An isoleucine, oily and branched, sits in a loop between lysines on ribosome-binding factor A from a candidate division WOR-3 bacterium. The site considered here joins that loop to a helix bearing arginines, glutamates and hydrophobic side chains. The binder is a nanobody, numbered sequentially along its chain rather than by an antibody scheme.

Target sequence: MKNRVKRVGELLKETIAEIILKEFDNPHLGLVTITAVEMTRDLKQATIFFTCYGNENKELTAKKILNNSKGYIKERLKNKIILKYMPELKFEIDETLKKQQRIDKLLKKLKADEGNNTGE

Starting nanobody: QVQLVESGGGLVQAGGSLRLSCVVSGSFDAILRMGWYRQAPGKQRELVAAIAFLGSINYVDSVKGRFTISKDNAKKTVYLQMNSLKPEDTADYFCNLKVLGDYTEEVWGQGTQVTVSS

Folding the sequences together gives this model.
């Protein structure tokens, strides 16, 4: 059986990516990629994960711009797709790569500490 | 439990115009595609016009330039404006949707007859 929450999320991901690419005209946004959408089971709330090319300051700027533009994005969504409910949107930075890098650093530090302690 | 209510068919002379409407009601999570099909006596049902998920529009060649599909998302309605009608356009016209609910399913209306006289 197919998961309808995941399926509606994929529809939103594709549509929001299209809106940002073709219909969003903010020179400070930078290059944004929508990586995932997570929805509540009632389909009334959606968290939109993205990455942004550049440094952490550009990511925080993009997050602020996107969240301040939720109304505009919701209006563009209404023109493109028909949903039972228009969900509330929240944009979050996709930190998957950063979390993996933190885990890798912790593992290297633990191995280094073990080597130091097991000497002698 | 999506329901489709078609209207706007009838008898019209060649060269005339009709506007078909299809109102969508009932329970669904999303509408993925909206379209019009037709079936003439003795022929198979054929696509006339469709609006795809991201908004691209496709027409069968025989109606290009004469028919226009459009939608009003707020009213959950799809339209087919038919201009310069020809006798070969005579058919039952059916509204068709792909909808997302528990499953992806195709939903059909009961049809509206269009008859174009010479």
């Amino acid at each position: 059986m197919k998961n309808r929450v995941k399926r509606v999320g994929e529809l939103l991901k594709e549509t929001i990516a299209e809106i940002i690419l073709k219909e969003f005209d903010n020179p400070h946004l930078g290059l944004v990629t929508i990586t995932a959408v997570e929805m509540t089971r009632d389909l009334k709330q959606a968290t939109i994960f993205f990455t942004c090319y550049g440094n952490e300051n550009k990511e925080l700027t993009a997050k602020k711009i996107l969240n301040n533009s939720k109304g505009y994005i919701k209006e563009r969504l209404k023109n493109k797709i028909i949903l039972k409910y228009m969900p509330e949107l929240k944009f979050e930075i996709d930190e998957t790569l950063k979390k993996q890098q933190r885990i890798d650093k912790l593992l290297k530090k633990l191995k280094a500490d073990e080597g130091n302690n097991t000497g002698e | 439990q999506v329901q489709l209510v078609e209207s706007g068919g009838g008898l019209v002379q060649a060269g005339g115009s009709l506007r078909l409407s299809c109102v969508v009601s009932g329970s669904f999570d999303a509408i993925l595609r909206m379209g019009w099909y037709r079936q003439a006596p003795g022929k198979q049902r054929e696509l006339v016009a469709a609006i795809a998920f991201l908004g691209s529009i496709n027409y069968v060649d025989s109606v290009k330039g004469r028919f226009t599909i459009s939608k009003d998302n707020a009213k959950k309605t799809v339209y087919l404006q038919m201009n310069s009608l020809k006798p070969e356009d005579t058919a039952d016209y059916f509204c068709n949707l792909k909808v997302l609910g528990d499953y992806t399913e195709e939903v059909w209306g009961q049809g509206t007859q269009v008859t174009v006289s010479s």

All structures and binding outcomes here come from computation, not measurement. Each candidate is made from the parent, meaning the best design so far. The first parent is the starting nanobody, which cannot be placed on the target with confidence.

Q: Were the binder to carry p.Leu100Ile and p.Gly101Asn in CDR3, how would it fare relative to the parent?

A: Likely better, by prediction, and both mutations are carried forward. A defined complex emerges, with Ile100 resting against target Arg4, Arg7 and Val8, while Asn101 only grazes the arginines. Isoleucine plausibly suits the valine and the hydrocarbon stems of the arginines, but this candidate cannot separate the two mutations.

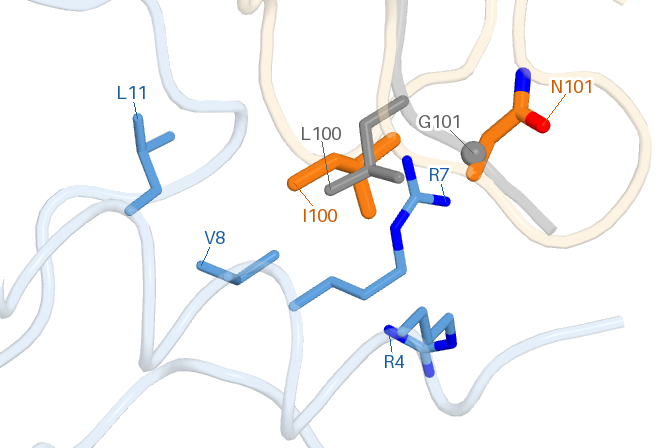
Mutations p.Leu100Ile and p.Gly101Asn, with old side chains in gray, new ones in orange, and target Arg4, Arg7, Val8 and Leu11 in blue. The close-ups each come from a single predicted structure, whose polar contacts are dashed; only those that persist from model to model count as bonds in the text.

Q: Does p.Leu32Pro in CDR1 give better predicted affinity than the parent has?

A: Yes, predicted affinity is better, and this becomes the parent. Both leucine and proline lie against target Leu11. Elsewhere, binder Lys76 gains contact with target Ile82, while binder Leu54 leaves target Thr15. Proline restricts the backbone, so it may favor a useful loop shape.

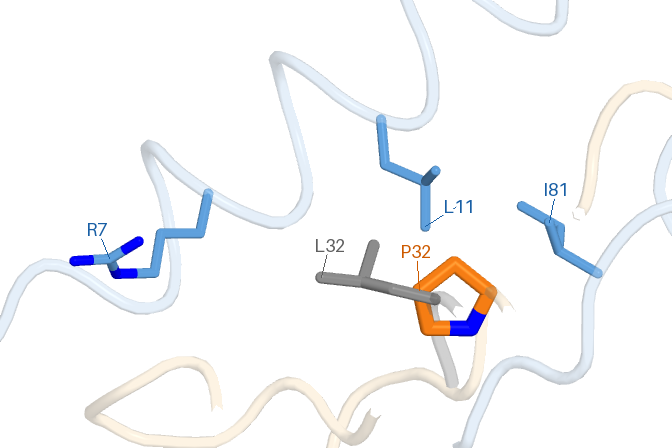
Mutation p.Leu32Pro with target Arg7, Leu11 and Ile81.

Q: Does p.Met34Leu in CDR1 impair modelled binding?

A: Yes, predicted binding is severely impaired, so Met34 stays. The methionine leans on target Ile82, whereas the leucine candidate has no reliable placement. Both are hydrophobic, which suggests that the reach and flexibility of the unbranched methionine matter.

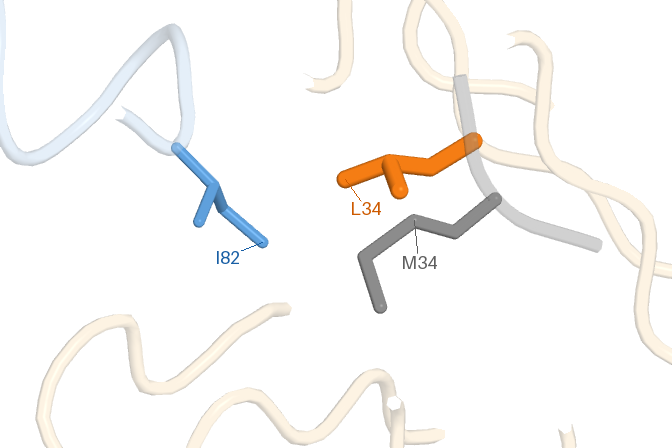
Mutation p.Met34Leu beside target Ile82.

Q: Is weaker binding expected with p.Phe28Gln in CDR1?

A: Yes, weaker binding is predicted, and Phe28 is kept. Its ring covers target Ile82, while glutamine merely brushes target Lys84. Binder Ser27 gains a hydrogen bond to that lysine and binder Glu105 a salt bridge to target Arg7, but these apparently do not repay the lost hydrophobic contact.

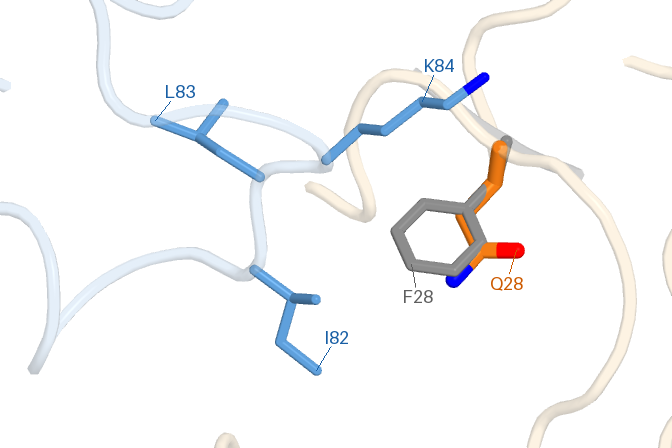
Mutation p.Phe28Gln with target Ile82, Leu83 and Lys84.

Q: Could p.Thr104Asp in CDR3 give the binder a tighter predicted hold?

A: No, the modelled hold is looser, and the parent stands. Thr104 hydrogen-bonds to target Arg7, but aspartate finds no lasting partner despite its complementary charge. Binder Leu54 also loses target Glu18, binder Lys76 loses target Ile82, and binder Asn73 loses its hydrogen bond to the backbone of target Asn79. Such scattered losses suggest that the whole nanobody shifts.

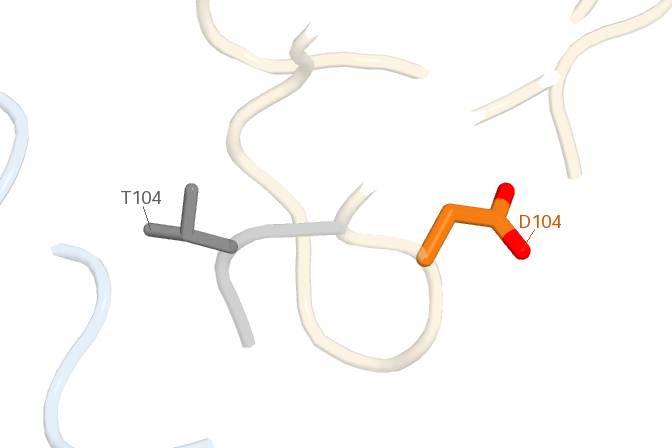
Mutation p.Thr104Asp, with the old binder laid onto the new pose and no target residue near enough to draw.

Q: What is the computed binding outcome of p.Asp29Met in CDR1?

A: A large predicted reduction, so Asp29 remains. The aspartate forms a salt bridge with target Arg4, touches target Leu43 and shares a backbone-to-backbone hydrogen bond with target Lys84. With methionine, no convincing complex forms. Losing the charge and adding length may both contribute.

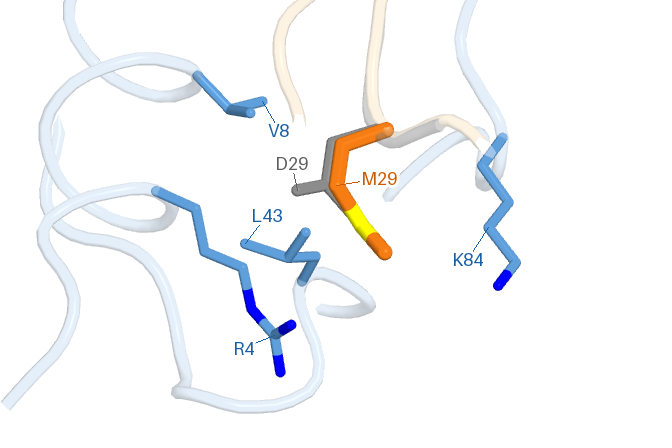
Mutation p.Asp29Met among target Arg4, Val8, Leu43 and Lys84.

Q: How would a binder carrying p.Glu105Asp in CDR3 fare against the parent?

A: It is expected to bind better, and the mutation is adopted. Glu105 has no persistent target contact in the parent, whereas Asp105 forms a salt bridge with target Arg7. Binder Leu54 also regains target Thr15. The charge is unchanged, so the shorter, less mobile side chain may simply present it better.

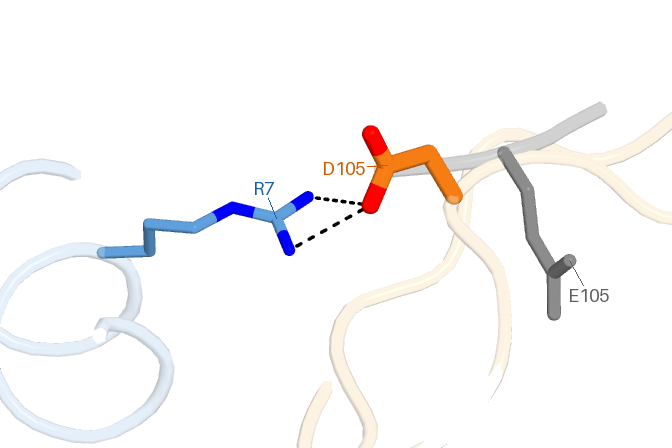
Mutation p.Glu105Asp beside target Arg7.

Q: Does p.Phe53His in CDR2 improve on the parent's predicted affinity?

A: Yes, computed affinity improves, and His53 joins the parent. Phenylalanine lies across target Leu11, Glu14, Thr15 and Ile81. Histidine gives up Thr15, keeps Leu11 and Ile81, and hydrogen-bonds to Glu14. A ring with polar nitrogens seems well matched to a patch that is partly oily and partly acidic.

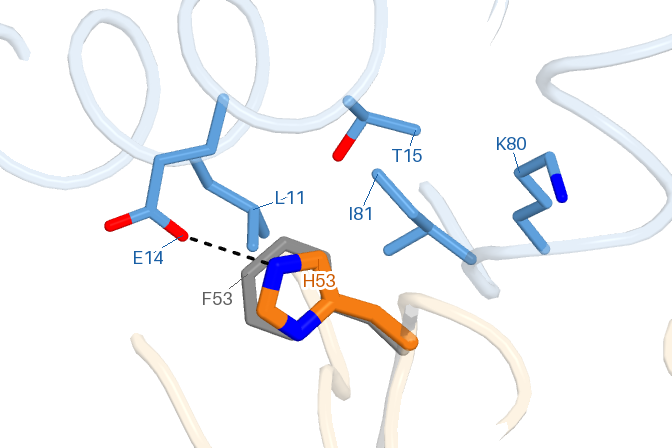
Mutation p.Phe53His with target Leu11, Glu14, Thr15, Lys80 and Ile81.

Q: Is modelled binding impaired by p.Ile100Gln in CDR3?

A: Yes, greatly so in the prediction, and Ile100 is retained. Isoleucine spans target Arg4, Arg7 and Val8, while glutamine engages only Arg7, lying against it and hydrogen-bonding to it. The backbone of binder Val99 loses its own bond to that arginine. A polar amide appears to be a poor exchange for hydrophobic coverage here.

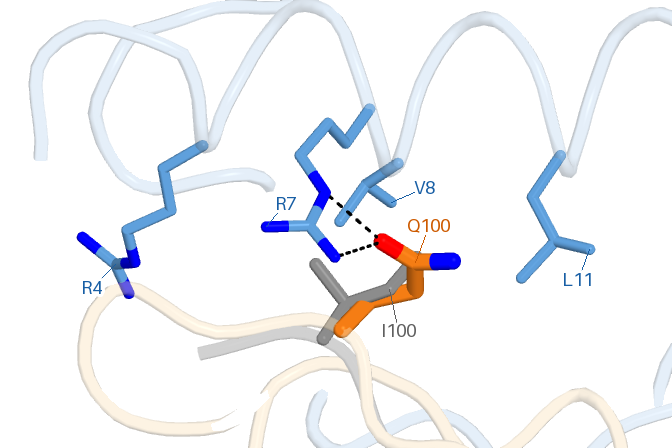
Mutation p.Ile100Gln with target Arg4, Arg7, Val8 and Leu11.

Q: Is the p.Ile100Leu candidate, which restores the starting residue, predicted to bind less well than the parent?

A: Yes, weaker binding is expected, and isoleucine stays. Leucine keeps target Arg7 and Val8 but trades Arg4 for Leu11, and the backbone bond from binder Val99 to target Arg7 again disappears. Since these side chains are isomers, the position of the branch probably matters. This also suggests that isoleucine contributes to the first candidate's gain.

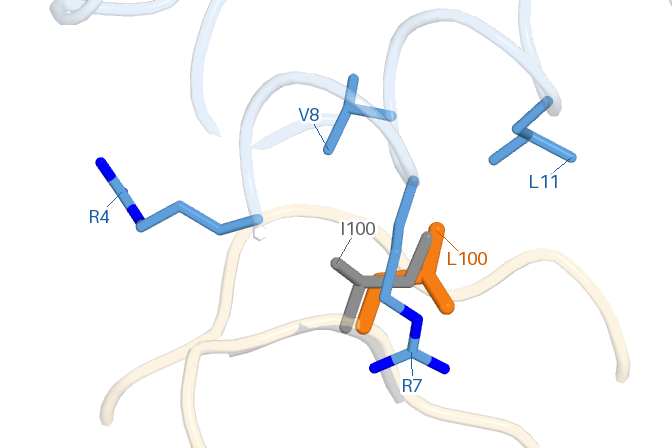
Mutation p.Ile100Leu with target Arg4, Arg7, Val8 and Leu11.

Q: Could p.Pro32Arg in CDR1, together with p.Val99Ala in CDR3, tighten the modelled hold?

A: No, a looser hold is predicted, and neither is kept. Arg32 still meets target Leu11, and binder His53 gains target Thr15. Ala99, however, only skims target Arg7, without the backbone hydrogen bond that valine makes. Either mutation could loosen its loop, and their effects cannot be told apart.

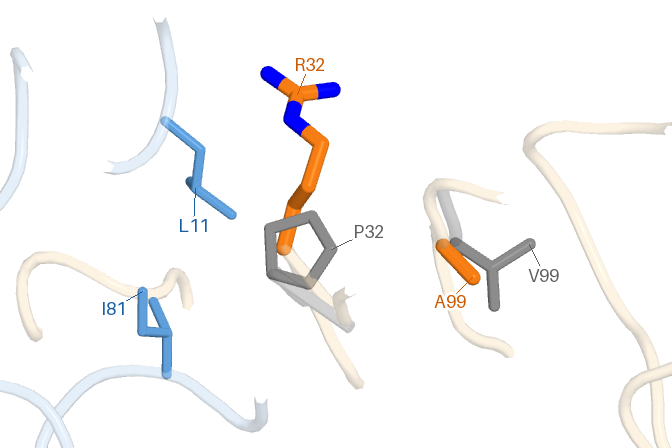
Mutations p.Pro32Arg and p.Val99Ala with target Leu11 and Ile81.

Q: What happens to computed binding with p.His53Gln in CDR2?

A: It falls sharply in the prediction, so His53 remains. Histidine contacts target Leu11 and Ile81 while bonding to target Glu14, but the glutamine candidate cannot be positioned reliably. Glutamine can also donate hydrogen bonds, and phenylalanine supports a complex without that ability, so the flat ring is probably what is missed.

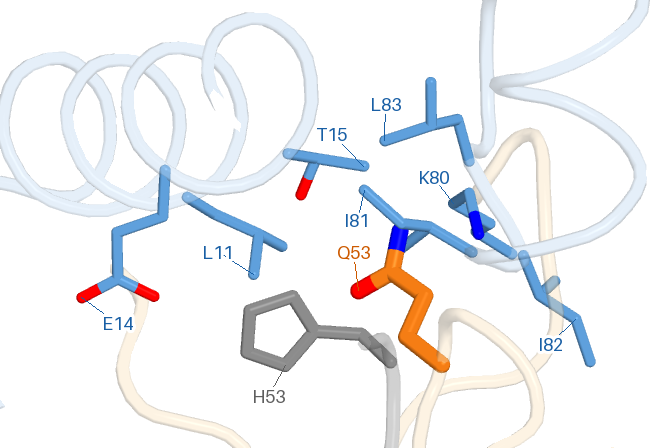
The p.His53Gln candidate laid onto the parent's pose, with target Leu11, Glu14, Thr15 and Lys80 through Leu83.

Q: Were CDR1 to carry p.Asp29Glu and p.Ala30Gly, how would the binder fare?

A: Far worse than the parent, by prediction, and both are dropped. In the parent, Asp29 engages target Arg4, Leu43 and Lys84, while Ala30 lightly touches target Val8, Leu11, Ile82 and Leu83. The candidate yields no trustworthy arrangement. Glutamate may be too long despite keeping the charge, or glycine may make the loop too flexible, or both.

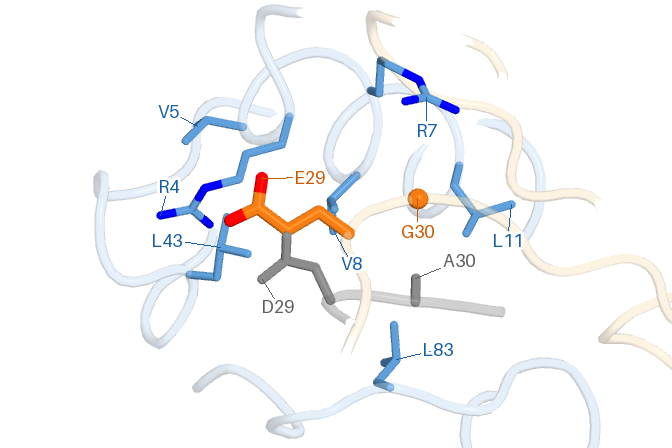
The p.Asp29Glu and p.Ala30Gly candidate laid onto the parent's pose, with target residues including Arg4, Val8, Leu11, Leu43 and Leu83.

Q: Do p.Asp29Ser in CDR1 and p.His53Phe in CDR2 give better computed affinity than the parent has?

A: No, predicted affinity is poorer, and the parent is unchanged. Ser29 still touches target Arg4 and keeps the backbone bond to target Lys84, but loses the salt bridge and target Leu43. Phe53 covers target Leu11, Glu14, Thr15 and Ile81 without histidine's hydrogen bond. That reversal undoes an earlier gain, so serine's share of the loss is uncertain.

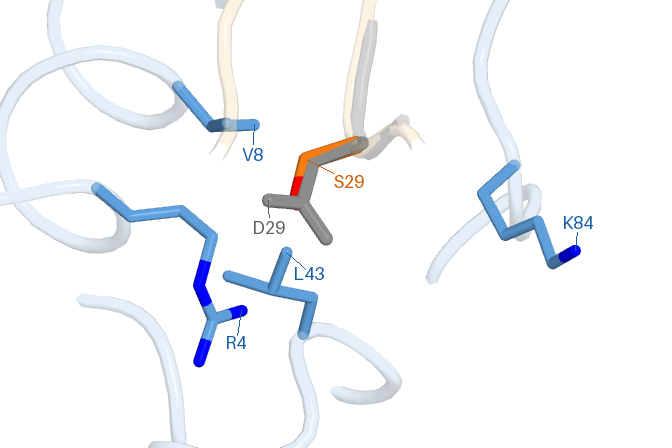
Mutation p.Asp29Ser with target Arg4, Val8, Leu43 and Lys84.

Q: Does p.Phe28Tyr in CDR1 impair modelled binding?

A: No, predicted binding is about the same, and with no clear gain Phe28 stays. Tyrosine preserves the contact with target Ile82 and also reaches target Lys84. Set beside the glutamine result, this suggests that the aromatic ring does the useful work and the hydroxyl adds little.

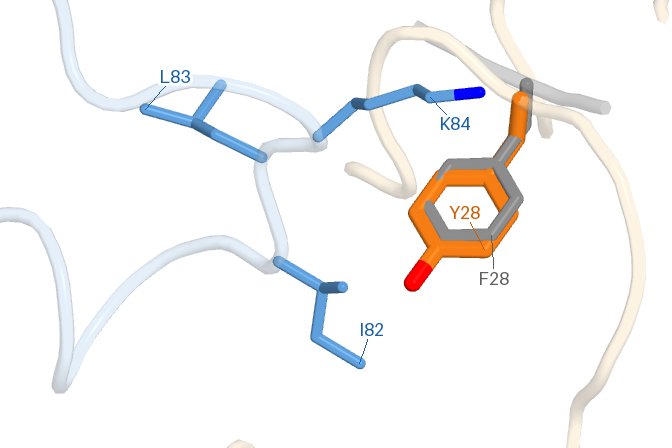
Mutation p.Phe28Tyr with target Ile82, Leu83 and Lys84.

Q: Is weaker binding expected from p.Pro32Thr in CDR1 with p.Leu54Phe in CDR2?

A: Yes, weaker binding is predicted, and neither is adopted. Thr32 meets target Leu11 as proline does, and Phe54 adds target Glu14 to leucine's contacts with Thr15 and Glu18. Binder Lys76 loses target Ile82, a contact that first appears with Pro32. Lost loop rigidity or the bulkier ring could be responsible, but neither mutation is tested alone.

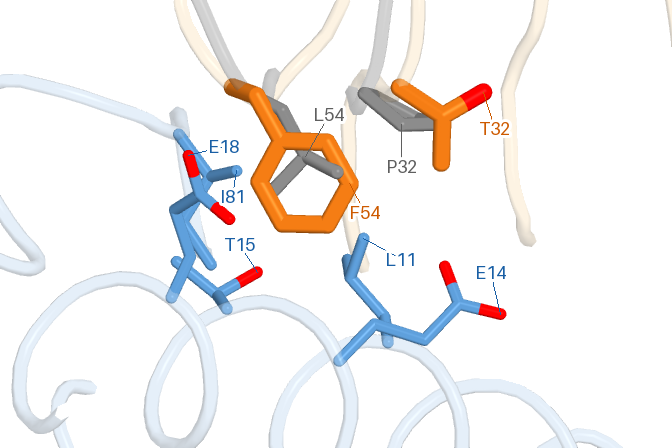
Mutations p.Pro32Thr and p.Leu54Phe with target Leu11, Glu14, Thr15, Glu18 and Ile81.

The best design overall carries p.Leu32Pro, p.Phe53His, p.Leu100Ile, p.Gly101Asn and p.Glu105Asp. It is predicted to bind far better than the start, with moderate confidence in the modelled interface.

Final nanobody: QVQLVESGGGLVQAGGSLRLSCVVSGSFDAIPRMGWYRQAPGKQRELVAAIAHLGSINYVDSVKGRFTISKDNAKKTVYLQMNSLKPEDTADYFCNLKVINDYTDEVWGQGTQVTVSS

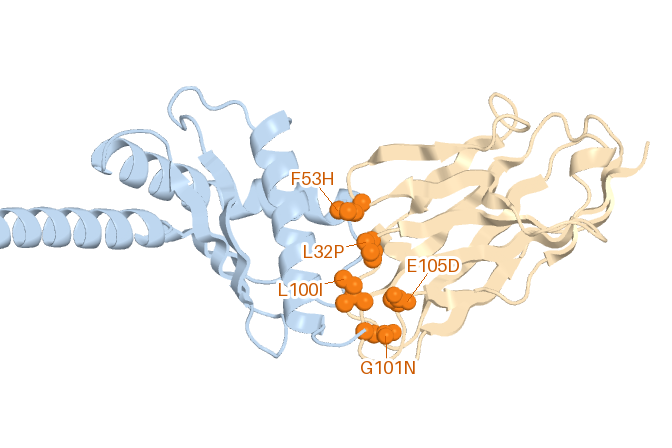
The whole final complex, with the target in pale blue, the binder in pale orange and side chains that differ from the start as orange spheres.

Around target Ile82, the predictions favor hydrophobic cover from the binder: an aromatic ring at 28, methionine at 34, and Ile31, which also pairs with the Ile82 backbone. The binder's framework helps, with Asn73 and Lys76 touching that isoleucine, and Lys71 and Asn73 hydrogen-bonding to the target backbone from Lys78 to Lys80.

Along the target helix, they favor binder Ile100 against Arg4, Arg7 and Val8, with the binder's Val99 backbone bonded to Arg7 and its Asp29 and Asp102 paired with Arg4. Threonine is preferred to aspartate at binder position 104, and aspartate to glutamate at 105, although neither keeps a steady contact in the final model. Further along, they favor binder Pro32 on target Leu11 and a hydrogen-bonding ring, His53, between target Leu11, Ile81 and Glu14, with binder Leu54 on target Thr15 and Glu18.

The predictions argue against glutamine in place of the binder's rings at 28 and 53 or its isoleucine at 100, and against methionine at 29. They also disfavor leucine at 34 or 100, where matching the hydrophobic character without the shape appears to fall short.